Changing one side chain at a time: a nanobody on a PepSY domain-containing protein

The surface that matters here is a patch of strands with a loop beside it. On the target, Ile58, Phe60 and Phe70 form a greasy area, with small Ala56 close by. Asp50, Ser51 and Thr52 offer a more polar stretch of strand, and the neighboring loop brings Tyr15 and the negatively charged Asp16. The target is a PepSY domain-containing protein from Sphingomonas, and the binder is a nanobody, a single antibody domain that reaches its target through three loops called CDRs.

Target sequence: MNFDRAGWAAERGNYDGESRRGGMVAQLDDAGITVGAARETVRSLLGEPDSTGPAADIYFLGRSATGPSFETYRIDYDSAGKVRAARVQRS
Starting nanobody sequence: QVQLVESGGGLVQPGGRLRLSCAASGFKFSMADMQWYRQSPGTERELVAAITADGGTTDYGDSVKGRFTISRDNAKTTVYLEMNSLKPEDTATYYCSAEFFGFPYWGRGTQVTVSS

Computed backbone of the complex, before any changes:
Amino acid sequence: MNFDRAGWAAERGNYDGESRRGGMVAQLDDAGITVGAARETVRSLLGEPDSTGPAADIYFLGRSATGPSFETYRIDYDSAGKVRAARVQRS
Amino acid sequence: QVQLVESGGGLVQPGGRLRLSCAASGFKFSMADMQWYRQSPGTERELVAAITADGGTTDYGDSVKGRFTISRDNAKTTVYLEMNSLKPEDTATYYCSAEFFGFPYWGRGTQVTVSS
């Protein structure tokens, strides 16, 4: 199934509950979020990150329905601005 | 986007007090850890105080413990630094910092000068 870019974008800023982004993570590799992908390609597909550093972008993935825990998708870049790793992190 | 605007700095005599404010916008304030840092010319920037997003944990630099208090008001999206018993060595530019999803964001700073 193709990555739902519009559905991903619609969840931006949704920090208070469950988010559709969490269910989309399995599709990101096939959509082009792989080791070696350009940071610009990542930003084009996923939009503005929720937080960012010199060599990383962070996208919020949602909270548990029953508690305060949440997940983020962290993308790390090498010195050439290419994806080095992409992974889910739990709070 | 992310904005952190410090205020409340100024000139004060030794033993005096000041209250700094940092108004935040452009992110979910209730999810950010907040910090105050300071820096004097010729020195490294140092942590002054930190407060967690939920307000449950605070931490202080050794030189300010017992004199400074950090607090936050999530309804006003503002973090505060109450500074008491000020000393000439507290003279510095004070910076507000937000850590949001693991990365820091910085304000422009406000000058505090304790008469030396």
């Amino acid at each position: 199934m193709n990555f739902d870019r519009a559905g991903w974008a619609a969840e931006r800023g949704n920090y208070d509950g469950e988010s559709r982004r969490g269910g989309m993570v399995a599709q990101l590799d096939d959509a082009g979020i792989t080791v070696g992908a350009a940071r610009e390609t990542v930003r084009s597909l996923l939009g503005e990150p929720d937080s960012t550093g010199p060599a990383a972008d962070i996208y919020f993935l949602g909270r548990s329905a029953t508690g305060p825990s949440f997940e983020t998708y962290r993308i790390d870049y090498d010195s050439a601005g290419k994806v080095r790793a992409a992974r889910v992190q739990r709070s | 986007q992310v904005q952190l605007v410090e205020s409340g700095g100024g000139l004060v005599q030794p033993g005096g007090r000041l209250r700094l404010s940092c108004a935040a916008s452009g992110f979910k304030f209730s999810m950010a850890d907040m910090q105050w840092y300071r820096q004097s010319p010729g020195t490294e920037r140092e942590l002054v105080a930190a407060i967690t997003a939920d307000g449950g944990t605070t931490d202080y630099g050794d030189s300010v413990k017992g004199r400074f208090t950090i607090s936050r008001d999530n309804a006003k999206t503002t973090v505060y630094l109450e500074m008491n018993s000020l000393k000439p060595e507290d003279t510095a530019t004070y910076y507000c910092s937000a850590e949001f999803f693991g990365f820091p964001y910085w304000g422009r700073g406000t000058q505090v000068t304790v008469s030396s």

Residues are numbered straight along each chain, not by an antibody scheme. Both the structures and the binding outcomes were computed, by scoring interfaces that a model had generated; nothing was measured.

In the starting model, CDR3 did most of the work. The binder's Phe100, Phe101 and Phe103 lay against the strands, and Tyr105 hydrogen-bonded to Ser51 and to the backbone of Thr52. From CDR1, Lys28 packed on Tyr15 and formed a salt bridge with Asp16, while Met31 sat against Tyr15, Phe60 and Phe70. Each mutant below was built on the running best and compared with it.

The first mutant had isoleucine in place of Phe100, in CDR3. Phe100 had packed on the target's Tyr15 and Asp50, and its backbone had hydrogen-bonded to Ser51. Under this mutation, the predicted affinity of the binder moved downward, so the start remained the running best. The model gave no reliable placement for the isoleucine. A likely reason is the loss of an aromatic ring beside Tyr15.

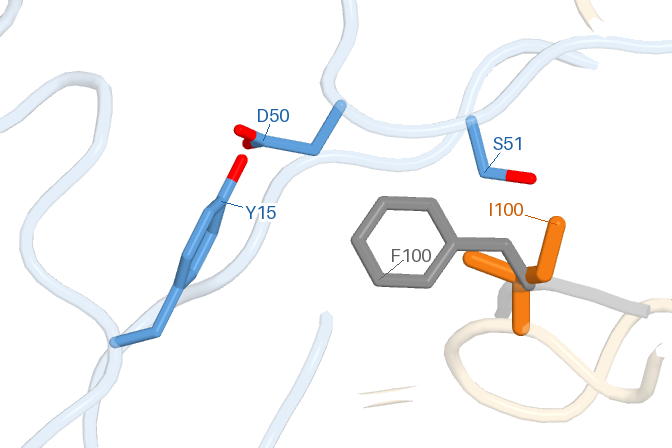
Isoleucine (orange) in place of the binder's Phe100 (gray), with the target's Tyr15, Asp50 and Ser51 in blue. Throughout, dashed lines are the polar contacts of just the one model drawn; the text goes by what most predictions agree on, which may be fewer bonds.

Next came leucine in place of Phe103, also in CDR3. That phenylalanine had packed on Thr52, Gly53, Ala56 and Ile58. I'd call the mutation a winner for binding the target, as far as the prediction goes, and it was carried forward. Leu103 packed on Ser51, Thr52, Ala56 and Ile58, and the binder's Phe100 now packed on Ser51 as well. The smaller, still greasy side chain probably suited this spot better than a bulky ring.

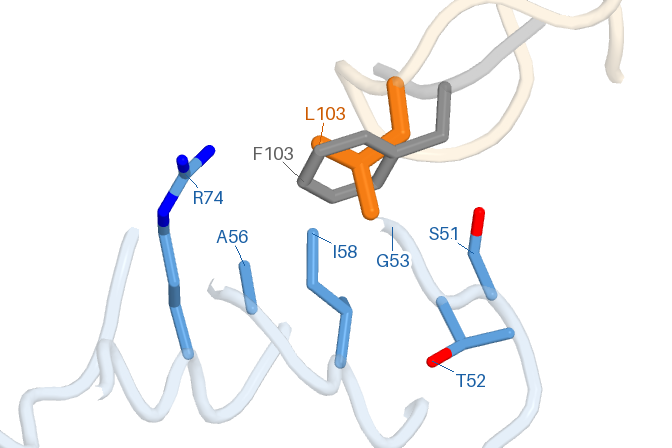
Leucine in place of the binder's Phe103, near the target's Ser51, Thr52, Gly53, Ala56, Ile58 and Arg74.

The third mutant put glycine in place of Tyr105, whose side chain had hydrogen-bonded to Ser51 and to the backbone of Thr52. Against the running best, the glycine variant lost on predicted affinity, and by a wide margin. It was dropped. Glycine has no side chain with which to make either bond, which probably explains much of the loss.

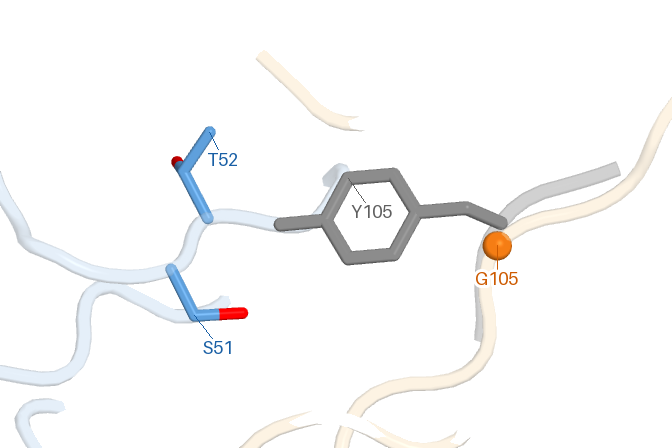
Glycine in place of the binder's Tyr105, near the target's Ser51 and Thr52.

Then two mutations arrived together: threonine in place of Gly102, which had only grazed the target's Arg74, and glutamate in place of Tyr105, with its two hydrogen bonds. Under this pair, the predicted affinity moved sharply downward, and the running best stood. Neither new residue was placed with confidence. Losing Tyr105 may well have hurt again, but the pair doesn't show how much each mutation contributed.

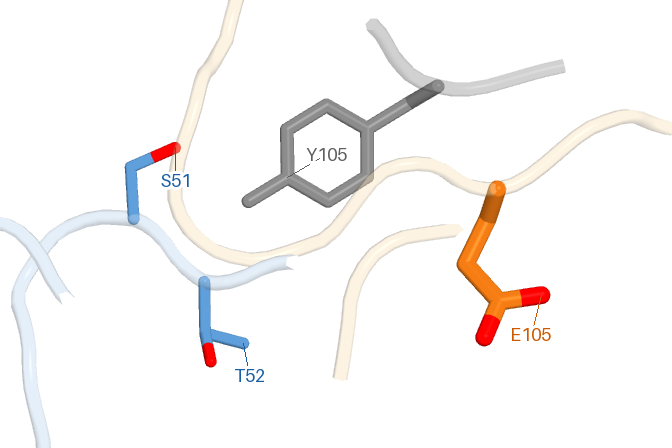
Glutamate in place of the binder's Tyr105, laid onto the earlier design's pose, near the target's Ser51 and Thr52.

Back at position 103, tryptophan replaced Leu103, which had been packing on Ser51, Thr52, Ala56 and Ile58. I'd call this mutation a heavy loser for binding the target, by the prediction, and leucine stayed. The model could not settle the tryptophan. Its size is the likely problem, since phenylalanine had already ranked below leucine here.

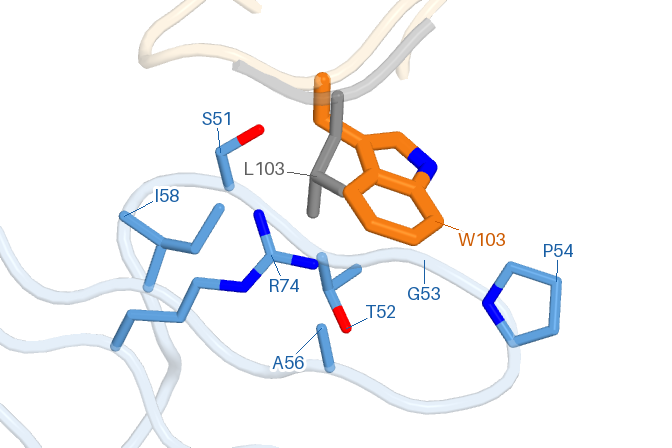
Tryptophan in place of the binder's Leu103, near the target's Ser51, Thr52, Gly53, Pro54, Ala56, Ile58 and Arg74.

The next mutant carried leucine in place of Phe101. This phenylalanine had the broadest reach in the loop, touching Tyr15, Asp50, Ser51, Ile58, Phe60, Phe70 and Thr72. Against the running best, the leucine variant won on predicted affinity and became the new running best. Leu101 kept Asp50, Ser51, Ile58, Phe60 and Phe70 but gave up Tyr15 and Thr72, while the binder's Phe100 gained packing on Tyr15. Perhaps the smaller residue left Tyr15 free for its neighbor.

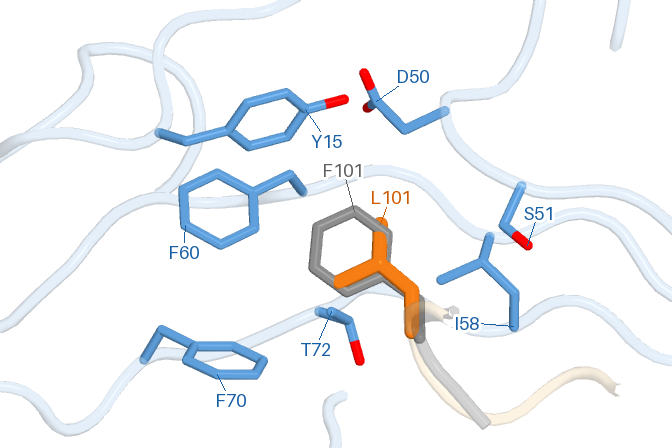
Leucine in place of the binder's Phe101, near the target's Tyr15, Asp50, Ser51, Ile58, Phe60, Phe70 and Thr72.

Tyrosine then took the place of Leu101, which was packing on Asp50, Ser51 and the greasy trio of Ile58, Phe60 and Phe70. Under this mutation, the predicted affinity fell a long way, and Leu101 was kept. The tyrosine had no dependable position in the model. A large ring with a polar hydroxyl is probably a poor match for a site where leucine had ranked above phenylalanine.

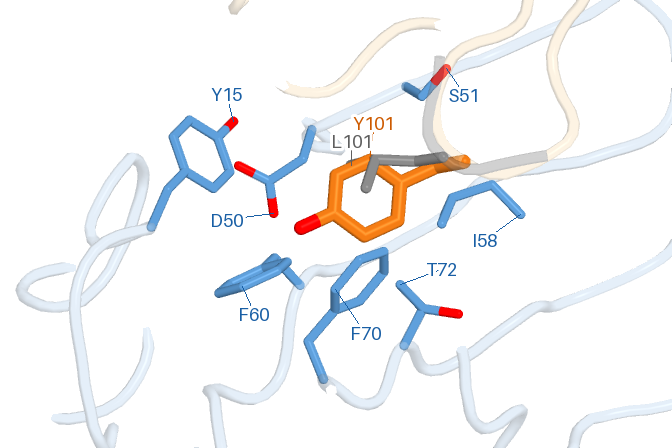
Tyrosine in place of the binder's Leu101, laid onto the earlier design's pose, near the target's Tyr15, Asp50, Ser51, Ile58, Phe60, Phe70 and Thr72.

Another double mutant had asparagine in place of Leu101 and phenylalanine in place of Leu103, so both greasy contacts with the strands changed at once. I'd call the combination a clear loser for binding the target, on the computed ranking, and neither mutation was kept. Neither side chain was placed reliably. Polar asparagine is an unlikely partner for the greasy patch, though the two effects can't be separated.

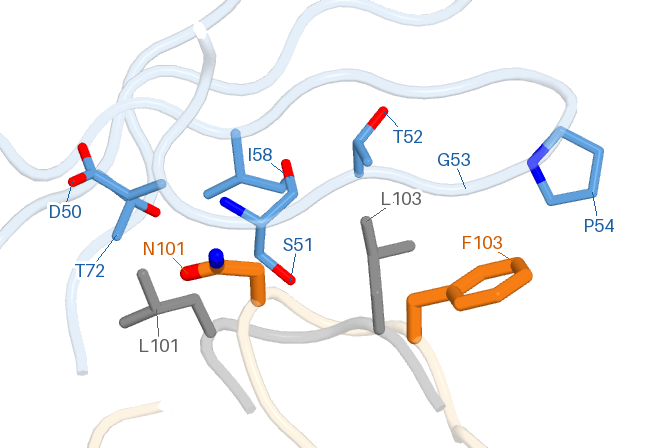
Asparagine in place of Leu101 and phenylalanine in place of Leu103 on the binder, laid onto the earlier design's pose, near the target's Asp50, Ser51, Thr52, Gly53, Pro54, Ile58 and Thr72.

In CDR1, leucine replaced Lys28. In the running best, this lysine packed on Tyr15, but its salt bridge with Asp16 was no longer a steady feature. Against the running best, the leucine variant lost badly on predicted affinity, and Lys28 stayed. Leu28 still packed on Tyr15, but the binder's Phe100 lost its own packing there. Removing a positive charge close to Asp16 may also have cost something.

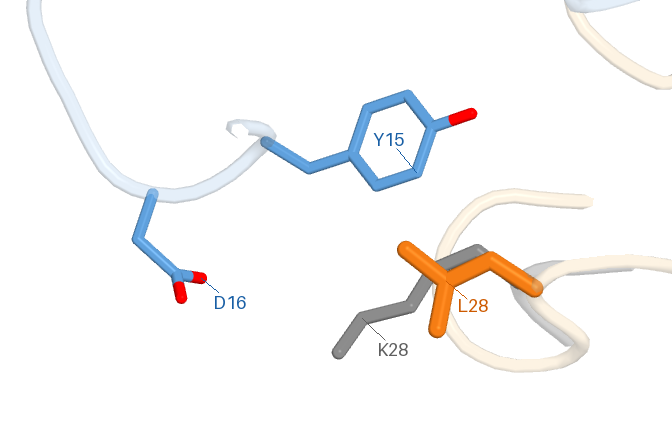
Leucine in place of the binder's Lys28, near the target's Tyr15 and Asp16.

Lysine in place of Pro104 came next, at a CDR3 position with no steady contact to the target. Under this mutation, the predicted affinity moved downward, and proline was retained. Lys104 made no steady contact either, so the contacts don't explain the result.

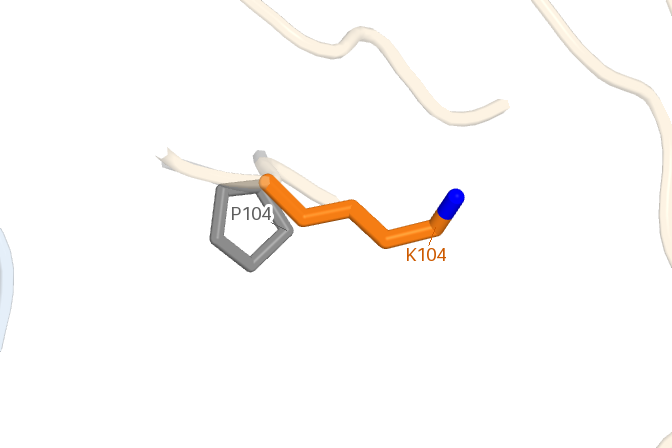
Lysine in place of the binder's Pro104, with no target residue close enough to be drawn.

The following mutant joined arginine in place of Met31, which had packed on Tyr15, Phe60 and Phe70, to valine in place of Leu101, on the same greasy patch. I'd call the pair a marked loser for binding the target, again by prediction, and the running best held. Neither residue found a confident position. A charged arginine facing two phenylalanines is a plausible culprit, but valine's share is unknown.

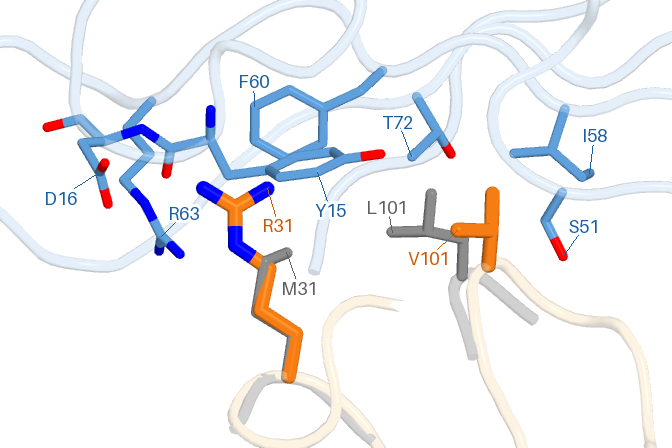
Arginine in place of Met31 and valine in place of Leu101 on the binder, laid onto the earlier design's pose, near the target's Tyr15, Asp16, Ser51, Ile58, Phe60, Arg63 and Thr72.

Valine in place of Leu101 then appeared with serine in place of Tyr105, touching both the greasy packing and the hydrogen bonds to Ser51 and Thr52. Against the running best, this double variant lost heavily on predicted affinity and went no further. Both new side chains were poorly defined in the model. Serine is much shorter than tyrosine and may not have reached the strand, but the blame can't be divided.

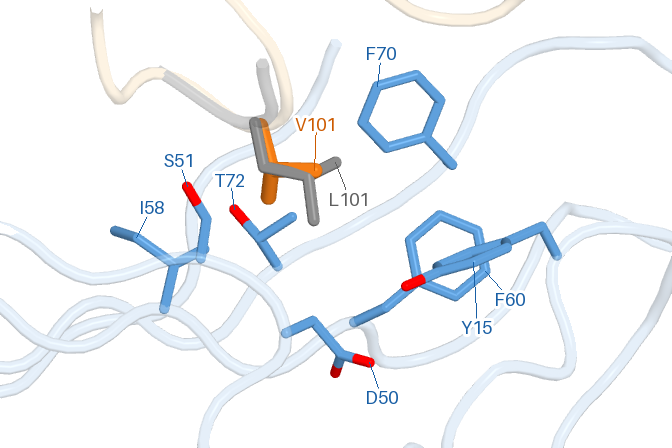
Valine in place of the binder's Leu101, laid onto the earlier design's pose, near the target's Tyr15, Asp50, Ser51, Ile58, Phe60, Phe70 and Thr72.

Next, isoleucine in place of Met31 was combined with tyrosine in place of Leu101, two residues that shared Phe60 and Phe70. Under the two mutations, the predicted affinity dropped steeply, and both original residues stayed. Neither replacement was confidently placed. Tyrosine at 101 had done as badly alone, so it may account for the loss, which leaves isoleucine at 31 unjudged.

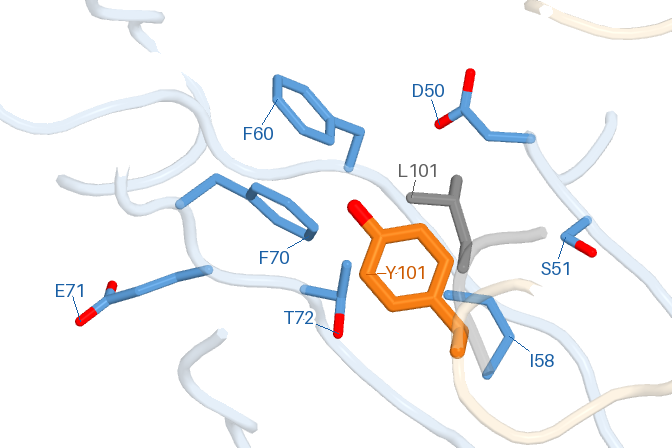
Tyrosine in place of the binder's Leu101, laid onto the earlier design's pose, near the target's Asp50, Ser51, Ile58, Phe60, Phe70, Glu71 and Thr72.

Lysine in place of Tyr105 was tested alone, against the same pair of hydrogen bonds to Ser51 and the Thr52 backbone. I'd call this mutation a loser for binding the target, in the model's estimate, though not as severe a one as glycine. Tyrosine stayed. Lys105 kept the bond to the backbone of Thr52 but lost the one to Ser51, and that partial loss fits the milder drop.

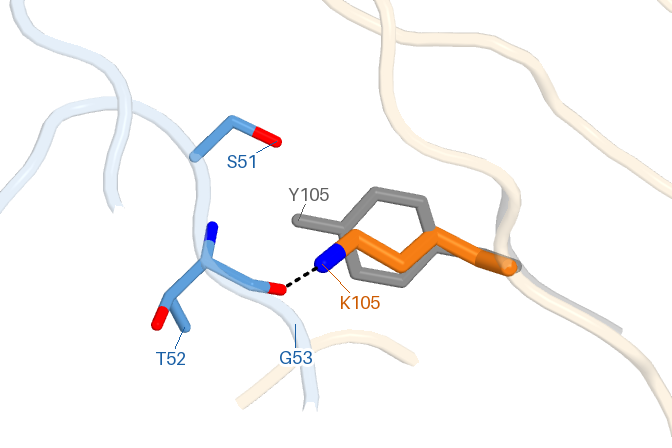
Lysine in place of the binder's Tyr105, near the target's Ser51, Thr52 and Gly53.

Position 100 returned with leucine in place of Phe100, which was packing on Tyr15 and Ser51 and holding its backbone hydrogen bond to Ser51. Against the running best, the leucine variant lost on predicted affinity by a large margin, and phenylalanine remained. The model offered no trustworthy contacts for Leu100. As with isoleucine, the missing aromatic ring is the likeliest reason.

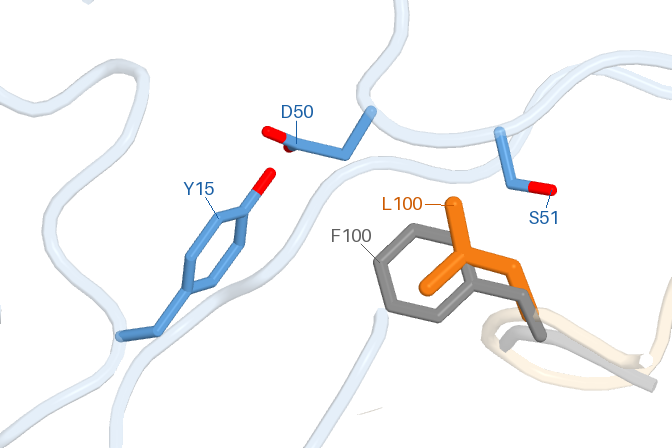
Leucine in place of the binder's Phe100, near the target's Tyr15, Asp50 and Ser51.

Methionine in place of Leu101 was a gentler change, greasy for greasy, at the residue packing on Asp50, Ser51, Ile58, Phe60 and Phe70. Under this mutation, the predicted affinity moved downward, and leucine was kept. Met101 gained Tyr15 and Thr72 but lost Phe70. Lys28 regained its salt bridge with Asp16, yet Phe100 lost its packing on Tyr15. The longer side chain may have crowded Phe100 away from that tyrosine.

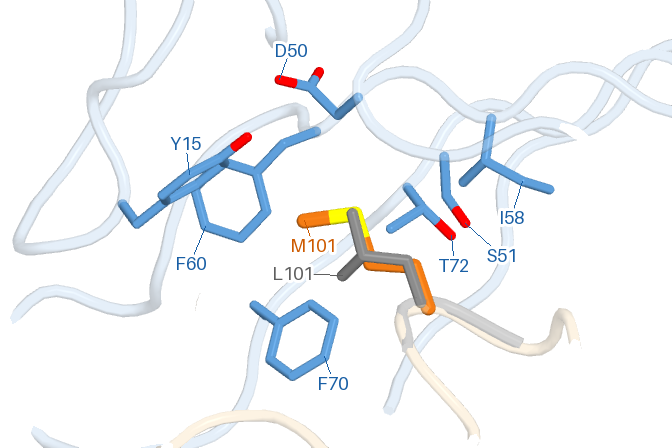
Methionine in place of the binder's Leu101, near the target's Tyr15, Asp50, Ser51, Ile58, Phe60, Phe70 and Thr72.

Valine in place of Leu101 came back once more, now with lysine in place of Gly102, the residue that only brushed Arg74. I'd call this pair a strong loser for binding the target, according to the prediction, and it was set aside. Neither residue had a confident pose. Lysine's positive charge near Arg74 could be unfavorable, but the pair leaves that unproven.

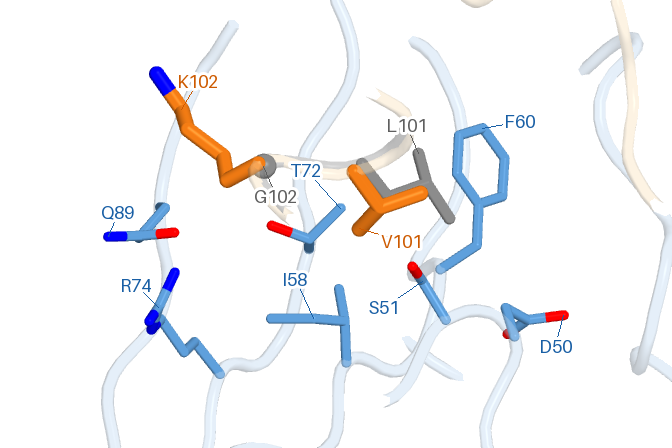
Valine in place of Leu101 and lysine in place of Gly102 on the binder, laid onto the earlier design's pose, near the target's Asp50, Ser51, Ile58, Phe60, Thr72, Arg74 and Gln89.

Methionine in place of Gly102 tested that position by itself, again starting from little more than a brush with Arg74. Against the running best, the methionine variant lost on predicted affinity, and glycine stayed. Met102 did find new partners, packing on Gln89 and Ser91, but Leu101 lost its contact with Ile58. The bulkier side chain may have gained its contacts at its neighbor's expense.

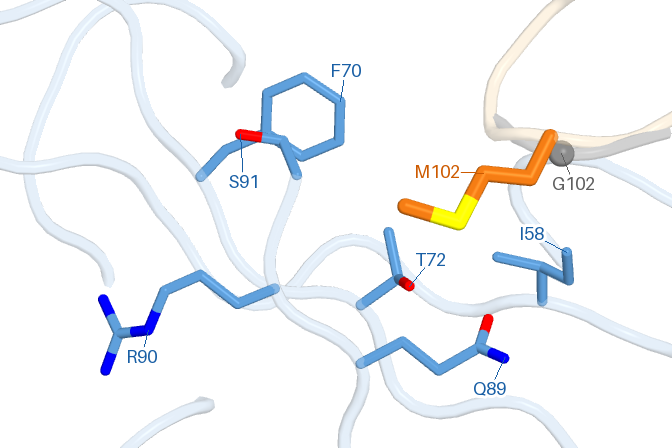
Methionine in place of the binder's Gly102, near the target's Ile58, Phe70, Thr72, Gln89, Arg90 and Ser91.

Another mutant paired serine in place of Ala53, a CDR2 residue with no steady contact, with tryptophan in place of Phe100, which packed on Tyr15 and Ser51 and bonded to Ser51 through its backbone. Under the two mutations, the predicted affinity moved upward, and both were carried forward. Trp100 kept all those contacts, and its side chain added a hydrogen bond to the backbone of Asp50. Lys28 also regained its salt bridge with Asp16. Tryptophan keeps the aromatic character and adds a polar group, a likely source of the gain, but Ser53 made no steady contact and its share can't be isolated.

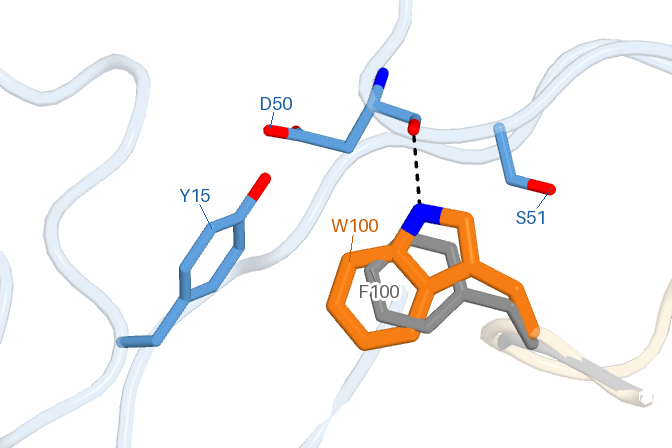
Tryptophan in place of the binder's Phe100, near the target's Tyr15, Asp50 and Ser51.

That mutant was the overall best, predicted to bind far better than the start. It carried four mutations: serine at 53, tryptophan at 100, and leucine at both 101 and 103.

Final nanobody sequence: QVQLVESGGGLVQPGGRLRLSCAASGFKFSMADMQWYRQSPGTERELVAAITSDGGTTDYGDSVKGRFTISRDNAKTTVYLEMNSLKPEDTATYYCSAEWLGLPYWGRGTQVTVSS

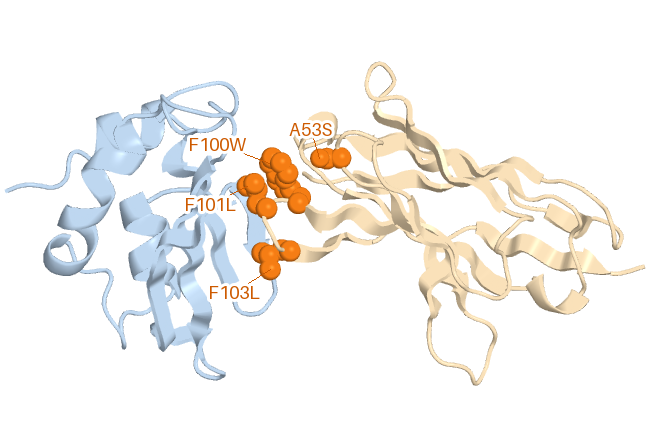
The whole final complex, with the target in pale blue, the binder in pale orange, and the side chains that differ from the start as orange spheres.

So what does this target want from a binder? The predictions favor an aromatic residue at 100, beside Tyr15. Isoleucine and leucine both ranked below phenylalanine, and tryptophan ranked above it, though only alongside serine at 53. At 101 and 103 they favor leucine, greasy but compact. Phenylalanine ranked lower at each, as did tyrosine and methionine at 101 and tryptophan at 103. Valine at 101 was only ever seen in losing pairs, so it remains unsettled.

At 105 they favor tyrosine, whose side chain bonds to Ser51 and to the backbone of Thr52; glycine lost both bonds and lysine lost one. At 28 they favor lysine, which suits a site near Asp16, over leucine. Methionine at 31 covered the phenylalanines well, but its replacements were never tested alone. Glycine at 102 was preferred to methionine, and proline at 104 to lysine, the latter for reasons the contacts don't show. The things to avoid, then, are oversized side chains at 101 and 103, the loss of the ring at 100, and the loss of tyrosine's hydrogen bonds at 105. All of this is a reading of computed models, and whether any of these nanobodies binds is still unknown.